An antibody against a basic helical surface of a DUF2624 protein

An arginine lay at the heart of this site, on a helical surface of a DUF2624 domain-containing protein from Bacillaceae, among other basic residues and a pair of glutamates. The binder was an antibody Fv, numbered here sequentially along each chain. None of these antibodies was made or assayed, so all structures and binding effects are predictions.

Target: MKIVQQIVNKKVNNITPKELLKYSKQYNIPITDQQAHTLVSVIRQQPVNIYNLEERRNLIKQIAQVTDRETARRVNELFQQLM

Starting antibody: VH: QVQLVQSGAEVKKPGSSVKVSCKASGGTYSNYYIGWVRQAPGQGLEWVGSVLRSLGTANYARKFQGRVTITADKSSNIAYMELTSLRFEDTAVYYCARQFKDYVDPPGQVYLEDMDVWGQGTTVTVSS VL: QSALTQPPSASGSPGQSVTISCTGTYNDIGKHDYVSWYQQHAGKVPKLMIFEVDSRSSGVPDRFSGSKSGNTASLTVSGLQAEDEADYYCSSWDISLGESVFGGGTKLTVL

In silico complex, binder last:
């Protein structure tokens, strides 16, 4: 795994609810404050390597459960741009 | 929340054509396919084809290739399915649905996925 | 002929569990995880219940669960209720044909 990938993974796995809400506004993917806290809790329980297809898909499924199918798809598109 | 609203019922003669519309409203996200699924009376669901809203590229089931054209007008948010050379067995309810996609390997094997929002259906009856 | 094979019917009593199978090939269910399940009540439009094998769609109760093994996907409905009586369809993507494919449907009866 390249150093850039490790940096991106570290940022994802250590994201805070405030940071997640900031990115949601920046990318126009609206989420609620409660959803942001729940997603951070999910990530803390099972850290992800977004460059691993299976791990990324599992995270996207959990995002869909917390928010909705559309939001999860938009997040997956952002992850694919980092690759 | 996305809503799909379809055009009204059609009664057609064998050999003619039908064009069904599907208007997407609500939401700002549009990077998905409009899929078309039909259901003949008492029968199961059958995929006809799908069109990517942004680019207008379409996929068709082989059963309908040569008779079906599926298009999308990005400016109006309307997708269309046109089926030609109609036969009695084309009598069915035609649904449109938001169909998600995923990419497995760059540069872009596209896999079409589940359909989460469905239109109300358009009954097409082919009769003499 | 449906590309995915489902039993034409299934039944169970209230409170029991029922499993509906969906058998495809190495080009669809056996190849990837793009497997979904739809519920259709008589006269109604289909409703997405499960996507990507085992993910519940929004608002779907946790008594609906999905799984797969090899070329066969399964939908399990536990704690069966009268309102679960409906037709159930599986669906997947056939990478060889480049088509979405549906099972023939299973009529679930609640006894």
């Amino acid at each position: 795994m390249k150093i850039v990938q490790q940096i991106v993974n570290k940022k994802v796995n250590n994201i805070t609810p405030k940071e997640l809400l900031k990115y949601s506004k920046q990318y126009n993917i609206p989420i609620t404050d409660q959803q942001a806290h729940t997603l951070v809790s999910v990530i803390r329980q099972q850290p992800v390597n977004i460059y691993n297809l299976e791990e990324r898909r599992n995270l996207i499924k959990q995002i869909a459960q917390v928010t909705d199918r559309e939001t999860a798809r938009r997040v997956n598109e952002l992850f694919q741009q980092l690759m | 929340q996305v809503q799909l609203v379809q055009s009204g019922a059609e009664v057609k003669k064998p050999g003619s054509s039908v064009k069904v519309s599907c208007k997407a409203s609500g939401g700002t996200y549009s990077n998905y396919y409009i899929g078309w699924v039909r259901q003949a009376p008492g029968q199961g669901l059958e995929w006809v084809g799908s069109v990517l809203r942004s680019l207008g590229t379409a996929n068709y089931a082989r059963k309908f290739q040569g008779r079906v054209t599926i298009t999308a007008d990005k400016s109006s948010n309307i997708a269309y399915m046109e089926l030609t050379s109609l036969r009695f067995e084309d009598t069915a309810v035609y649904y449109c649905a938001r169909q998600f996609k995923d990419y497995v390997d760059p540069p872009g094997q596209v896999y079409l996925e589940d359909m989460d929002v469905w239109g109300q259906g358009t009954t097409v009856t082919v009769s003499s | 002929q449906s590309a995915l094979t489902q039993p034409p019917s299934a039944s169970g009593s209230p409170g029991q569990s029922v499993t509906i199978s969906c058998t495809g090939t190495y080009n669809d269910i056996g190849k990837h995880d793009y497997v979904s399940w739809y519920q259709q009540h008589a006269g109604k439009v289909p409703k997405l219940m499960i996507f990507e094998v085992d993910s519940r769609s929004s608002g779907v109760p946790d008594r609906f669960s999905g799984s797969k093994s090899g070329n066969t996907a399964s939908l399990t409905v536990s704690g069966l209720q009268a309102e679960d009586e409906a037709d159930y369809y599986c669906s997947s993507w056939d990478i060889s044909l480049g088509e979405s494919v549906f099972g023939g449907g299973t009529k679930l009866t609640v006894l």

That arginine, target R73, met heavy-chain Y29, F100, D102 and E113 and light-chain E52. Each variant was built on and compared with the best design so far, called the reference.

Heavy-chain D102R altered a CDR-H3 aspartate that formed salt bridges with target R57 and R73 and a hydrogen bond with N76. Predicted binding was far weaker. No reliable pose emerged, plausibly because a positive charge now faced the target's arginines.

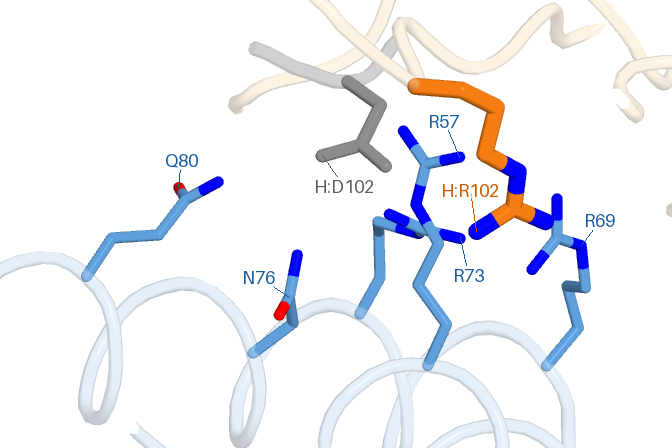
Heavy-chain D102R near target R57, R73 and N76, with the old side chain gray, the new one orange and target residues blue. Throughout, dashed lines are the polar contacts of just the one model drawn; the text follows the consensus of the predictions, so the two can differ.

Heavy-chain D102L replaced the same aspartate with a hydrophobic residue. This was predicted to impair binding, and the pose was uncertain. Leucine brings no opposing charge, which suggested that losing the carboxylate was itself costly.

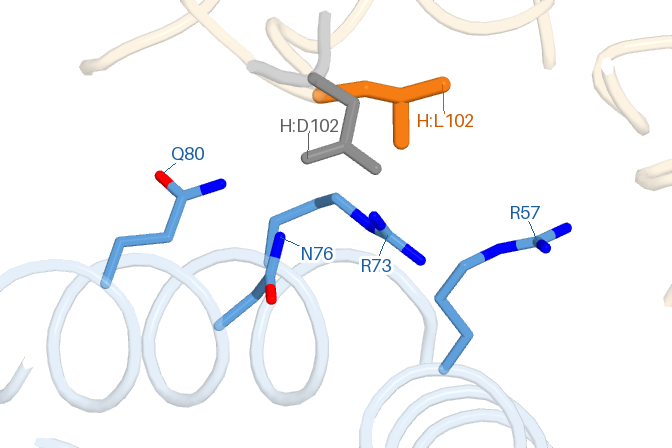
Heavy-chain D102L with target R57, R73, N76 and Q80.

Heavy-chain K101G in CDR-H3 came with light-chain S55L in CDR-L2. The lysine had only grazed target R73, and the serine K61 and Q65. Predicted binding weakened, and no dependable pose was found. Such faint contacts did not explain the loss, though glycine may have loosened the loop.

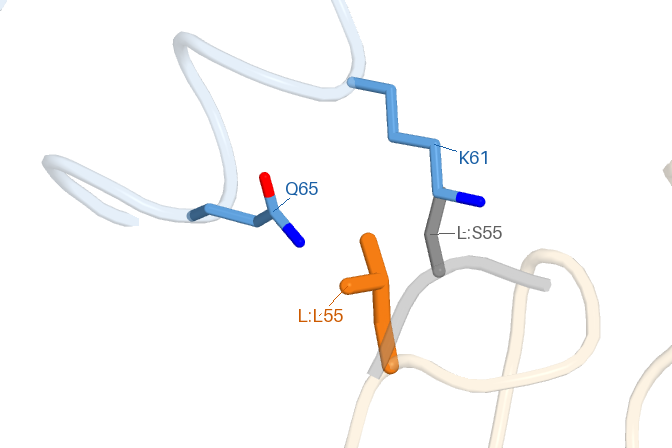
Light-chain S55L beside target K61 and Q65.

Heavy-chain E113D shortened a CDR-H3 acid that bridged target R69 and R73. The mutation was predicted to improve binding, and the variant became the reference. D113 kept only the R73 bridge, while light-chain D33 gained one to target R57. The shorter side chain perhaps let the loops settle better while preserving the charge.

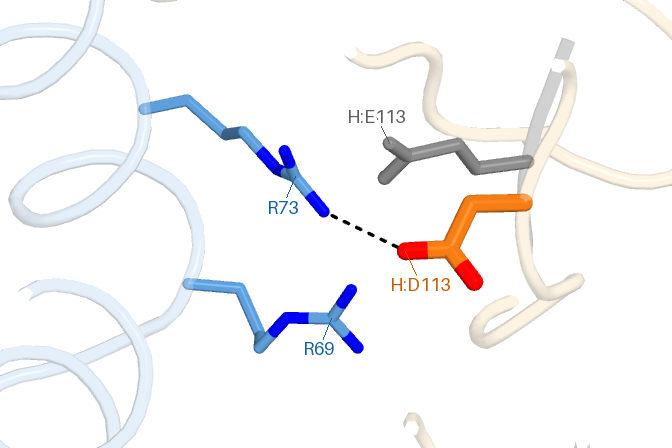
Heavy-chain E113D with target R69 and R73.

Heavy-chain N31R and D102N were tried together. N31, in CDR-H1, had packed against and hydrogen-bonded to target E77, and D102 in this reference hydrogen-bonded to N76. The pair was predicted to weaken binding. R31 formed a salt bridge with E77, but N102 merely brushed target R73, which lost its bridges to heavy-chain D113 and light-chain E52. A more positive binder probably suited this basic surface less well.

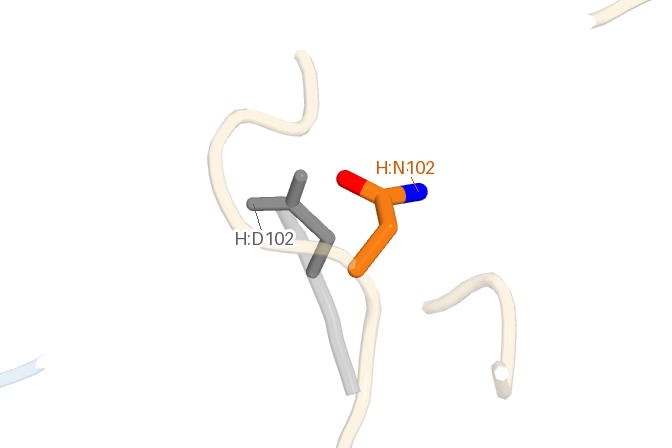
Heavy-chain D102N, with no target residue near enough to draw.

Heavy-chain D105E and Q109E both lay in CDR-H3, where D105 had skimmed target Y51 and M83 and Q109 had no lasting contact. Predicted binding was stronger, and both mutations were carried forward. Neither glutamate gripped the target, but the pose shifted: heavy-chain D102 traded its bond to target N76 for a bridge to R57, and heavy-chain F100 and Y103 gained packing on E70 and I60, respectively. The extra negative charge may have helped from a distance.

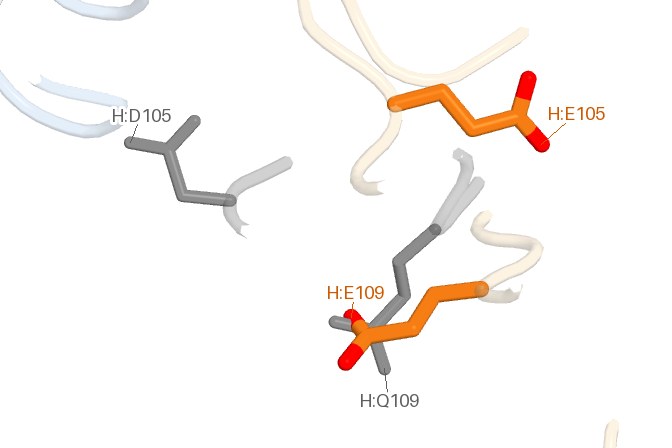
Heavy-chain D105E and Q109E, with no target residue within drawing range.

Heavy-chain S30N changed a CDR-H1 serine with no steady hold on the target. It was predicted to impair binding. The asparagine made no steady contact either, yet heavy-chain F100 lost packing on target E70, and Y103 on target R69 and A72. Any effect was presumably indirect.

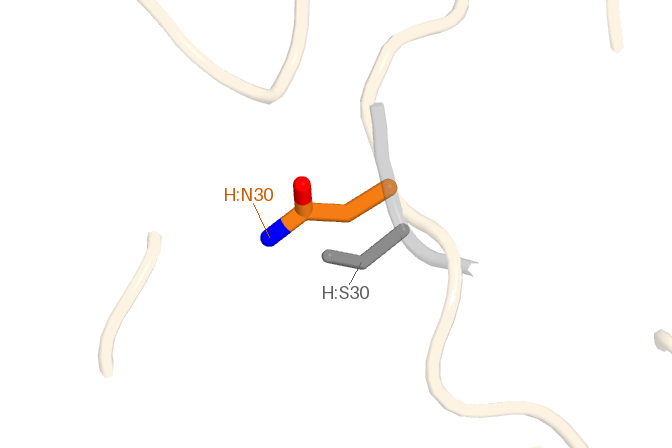
Heavy-chain S30N, with no target residue close enough to show.

Heavy-chain D102I and light-chain D33Q, in CDR-L1, removed acids that bridged target R57 and K61, respectively. Predicted binding fell sharply, and the antibody could not be placed with confidence. Losing both charge pairs was the likely cause, although their shares could not be separated.

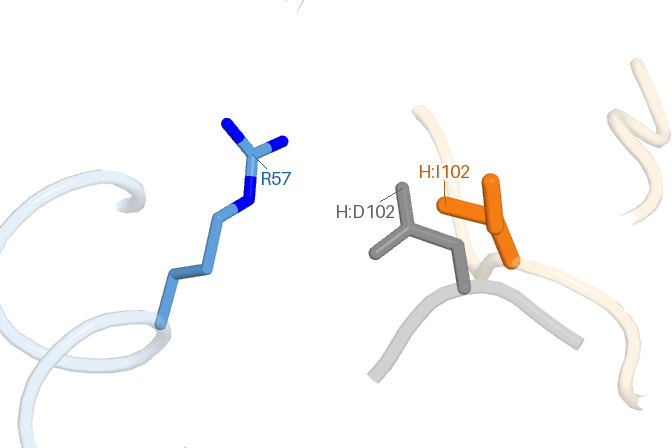
Heavy-chain D102I beside target R57.

Heavy-chain D113P accompanied light-chain Y34H in CDR-L1. The aspartate had bridged target R73, while the tyrosine lay in marginal contact with R57. Together they were predicted to weaken binding greatly, leaving no trustworthy pose. Proline removes the charge and constrains the backbone, making it the likelier culprit, though it was not tested alone.

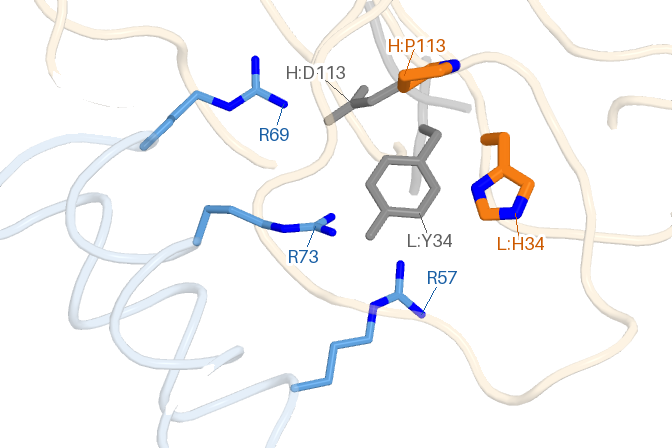
Heavy-chain D113P and light-chain Y34H with target R57, R69 and R73.

Heavy-chain P106L and light-chain E52L replaced a CDR-H3 proline that rested on target L53 and a CDR-L2 glutamate that bridged R69. Predicted binding was much weaker, with the pose unresolved. The lost salt bridge, a more flexible loop, or both could have been responsible.

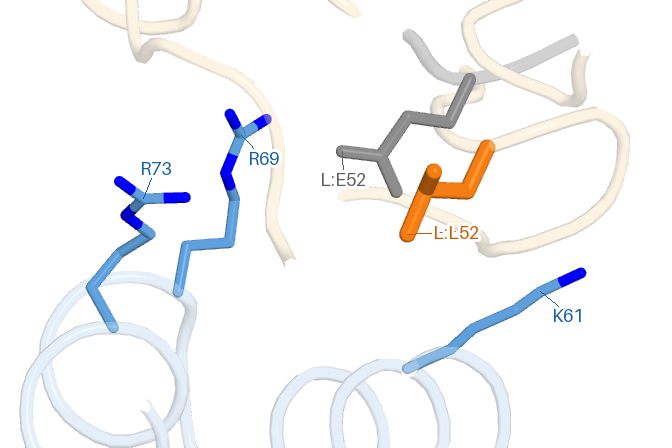
Light-chain E52L with target K61, R69 and R73.

Light-chain Y34L and S57Q changed the tyrosine that grazed target R57 and a CDR-L2 serine with no regular contact. The pair was predicted to strengthen binding greatly and became the reference. The new residues touched little more than the old, but target R57 gained packing from heavy-chain D102 and a bridge from light-chain D33. Some packing by heavy-chain Y103 and P106 was lost. Removing the ring may have given the arginine room between the acids, although neither mutation was isolated.

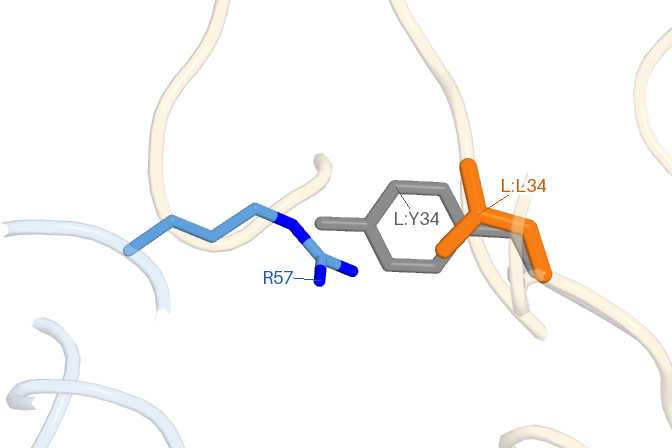
Light-chain Y34L beside target R57.

Heavy-chain S30N returned, now with heavy-chain F100L in CDR-H3. The serine still had no steady partner, whereas the phenylalanine lay against target R69, E70 and R73. Predicted binding was essentially unchanged, and the reference was kept. L100 still packed on R69 and R73, suggesting that an aliphatic side chain could cover the arginines' carbon stems. The contacts did not explain why S30N was tolerated in this setting.

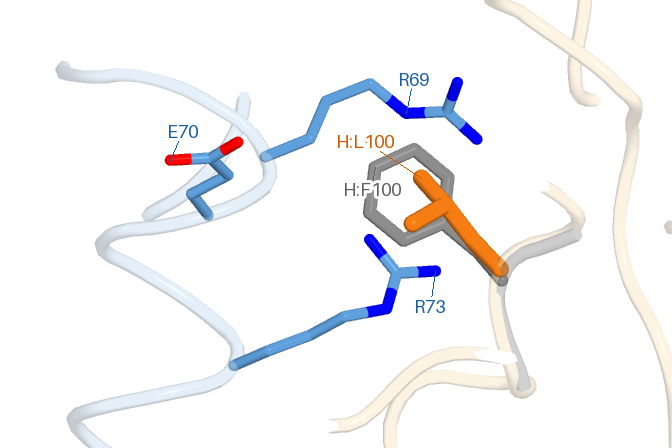
Heavy-chain F100L with target R69, E70 and R73.

Heavy-chain Y29A was combined with light-chain D33S. The CDR-H1 tyrosine had packed against target E70, R73, R74 and E77 and hydrogen-bonded to E77, while the aspartate bridged R57 and K61. This variant was predicted to impair binding severely and gave no credible pose. The small replacements probably gave up anchors on both sides of the site.

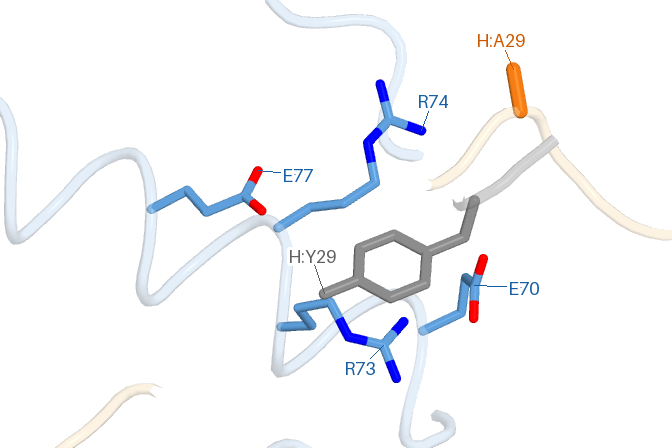
Heavy-chain Y29A with target E70, R73, R74 and E77.

Heavy-chain T28N came with light-chain L34M. The CDR-H1 threonine had held target R74 through backbone and side-chain hydrogen bonds, and the leucine just reached R57. Predicted binding was far weaker. N28 kept only the backbone bond. M34 still skimmed target R57, but that arginine lost its packing with heavy-chain D102 and exchanged its bridge to light-chain D33 for one to light-chain E52. Heavy-chain D113 also lost a bridge to target R69. Either mutation could have unsettled the network.

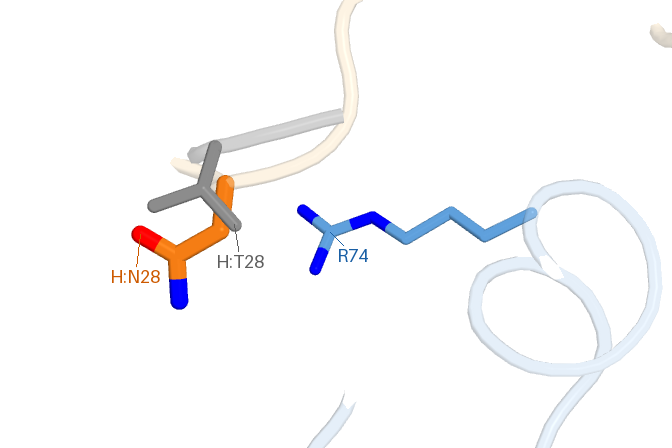
Heavy-chain T28N beside target R74.

Heavy-chain R98H and D116E altered CDR-H3 residues that, respectively, bridged target E70 and lightly touched R69. They were predicted to weaken binding markedly, and no pose was convincing. Histidine, shorter than arginine and mostly neutral, probably could not sustain the bridge, though D116E may have contributed.

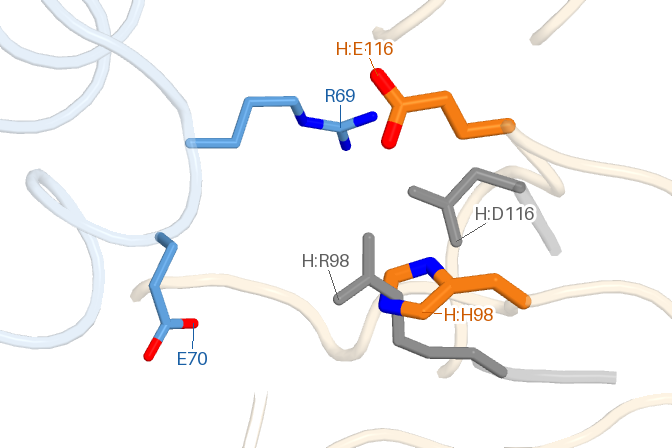
Heavy-chain R98H and D116E with target R69 and E70.

Heavy-chain T28S removed just a methyl group from the threonine bonded to target R74. Predicted binding was weaker. Both hydrogen bonds survived, so the contacts offered no explanation. Threonine's branching, which asparagine also lacks, may have steadied the loop.

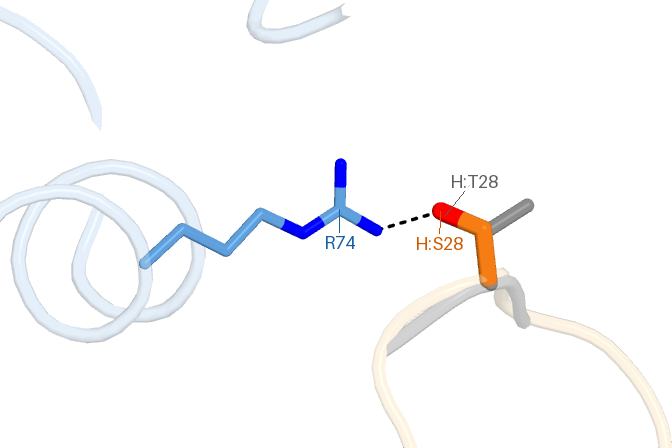
Heavy-chain T28S beside target R74.

Heavy-chain Y103G removed a CDR-H3 ring that packed against target R57, I60, K61, A64 and R73, from a residue whose backbone bonded to N76. The mutation was predicted to impair binding greatly. Glycine made only backbone bonds, to target N76 and Q80, and heavy-chain D102 and V104 lost packing on R57 and L53, respectively. New light-chain salt bridges, from E52 to target R73 and D54 to target K61, apparently could not replace the buried ring.

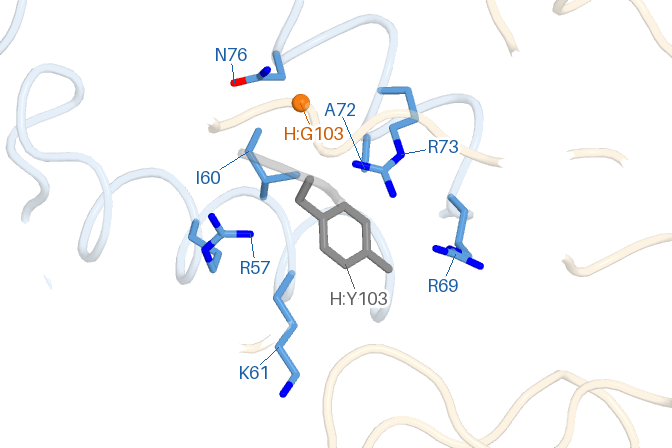
Heavy-chain Y103G with target R57, I60, K61, R73 and N76.

The best design carried heavy-chain D105E, Q109E and E113D with light-chain Y34L and S57Q. Its interface was modelled with confidence, and its predicted binding was far stronger than that of the starting antibody.

Final antibody: VH: QVQLVQSGAEVKKPGSSVKVSCKASGGTYSNYYIGWVRQAPGQGLEWVGSVLRSLGTANYARKFQGRVTITADKSSNIAYMELTSLRFEDTAVYYCARQFKDYVEPPGEVYLDDMDVWGQGTTVTVSS VL: QSALTQPPSASGSPGQSVTISCTGTYNDIGKHDLVSWYQQHAGKVPKLMIFEVDSRQSGVPDRFSGSKSGNTASLTVSGLQAEDEADYYCSSWDISLGESVFGGGTKLTVL

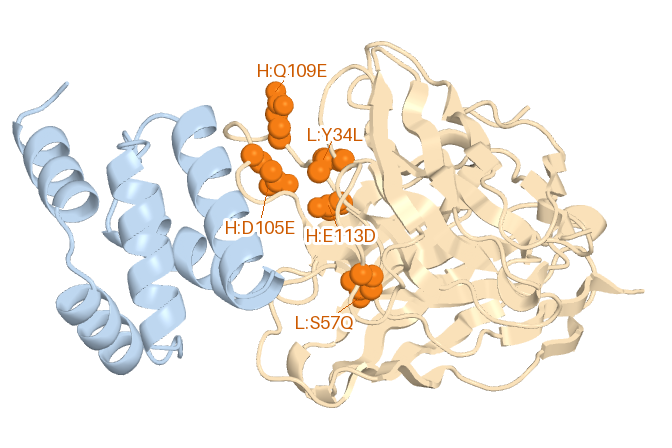
The final complex, with the target pale blue, the antibody pale orange and side chains differing from the start shown as orange spheres.

For this target, the predictions favored acids facing the basic residues: heavy-chain D102 and light-chain D33 at R57, the latter also reaching K61, and heavy-chain D113 at R69 and R73, with heavy-chain D114 and light-chain E52 also at R69. Target E70 was matched by the opposite charge of heavy-chain R98.

They also favored bulk amid those charges. Heavy-chain Y103 covered the patch around target I60 and A64, heavy-chain Y29 spanned target E70 to E77, and heavy-chain position 100 accepted phenylalanine or leucine. Threonine was preferred at heavy-chain 28, facing target R74, and, less certainly, leucine at light-chain 34. The changes to avoid were neutralizing or reversing the interface acids, stripping the heavy-chain tyrosines of their rings, and adding a salt bridge at the expense of the surrounding network.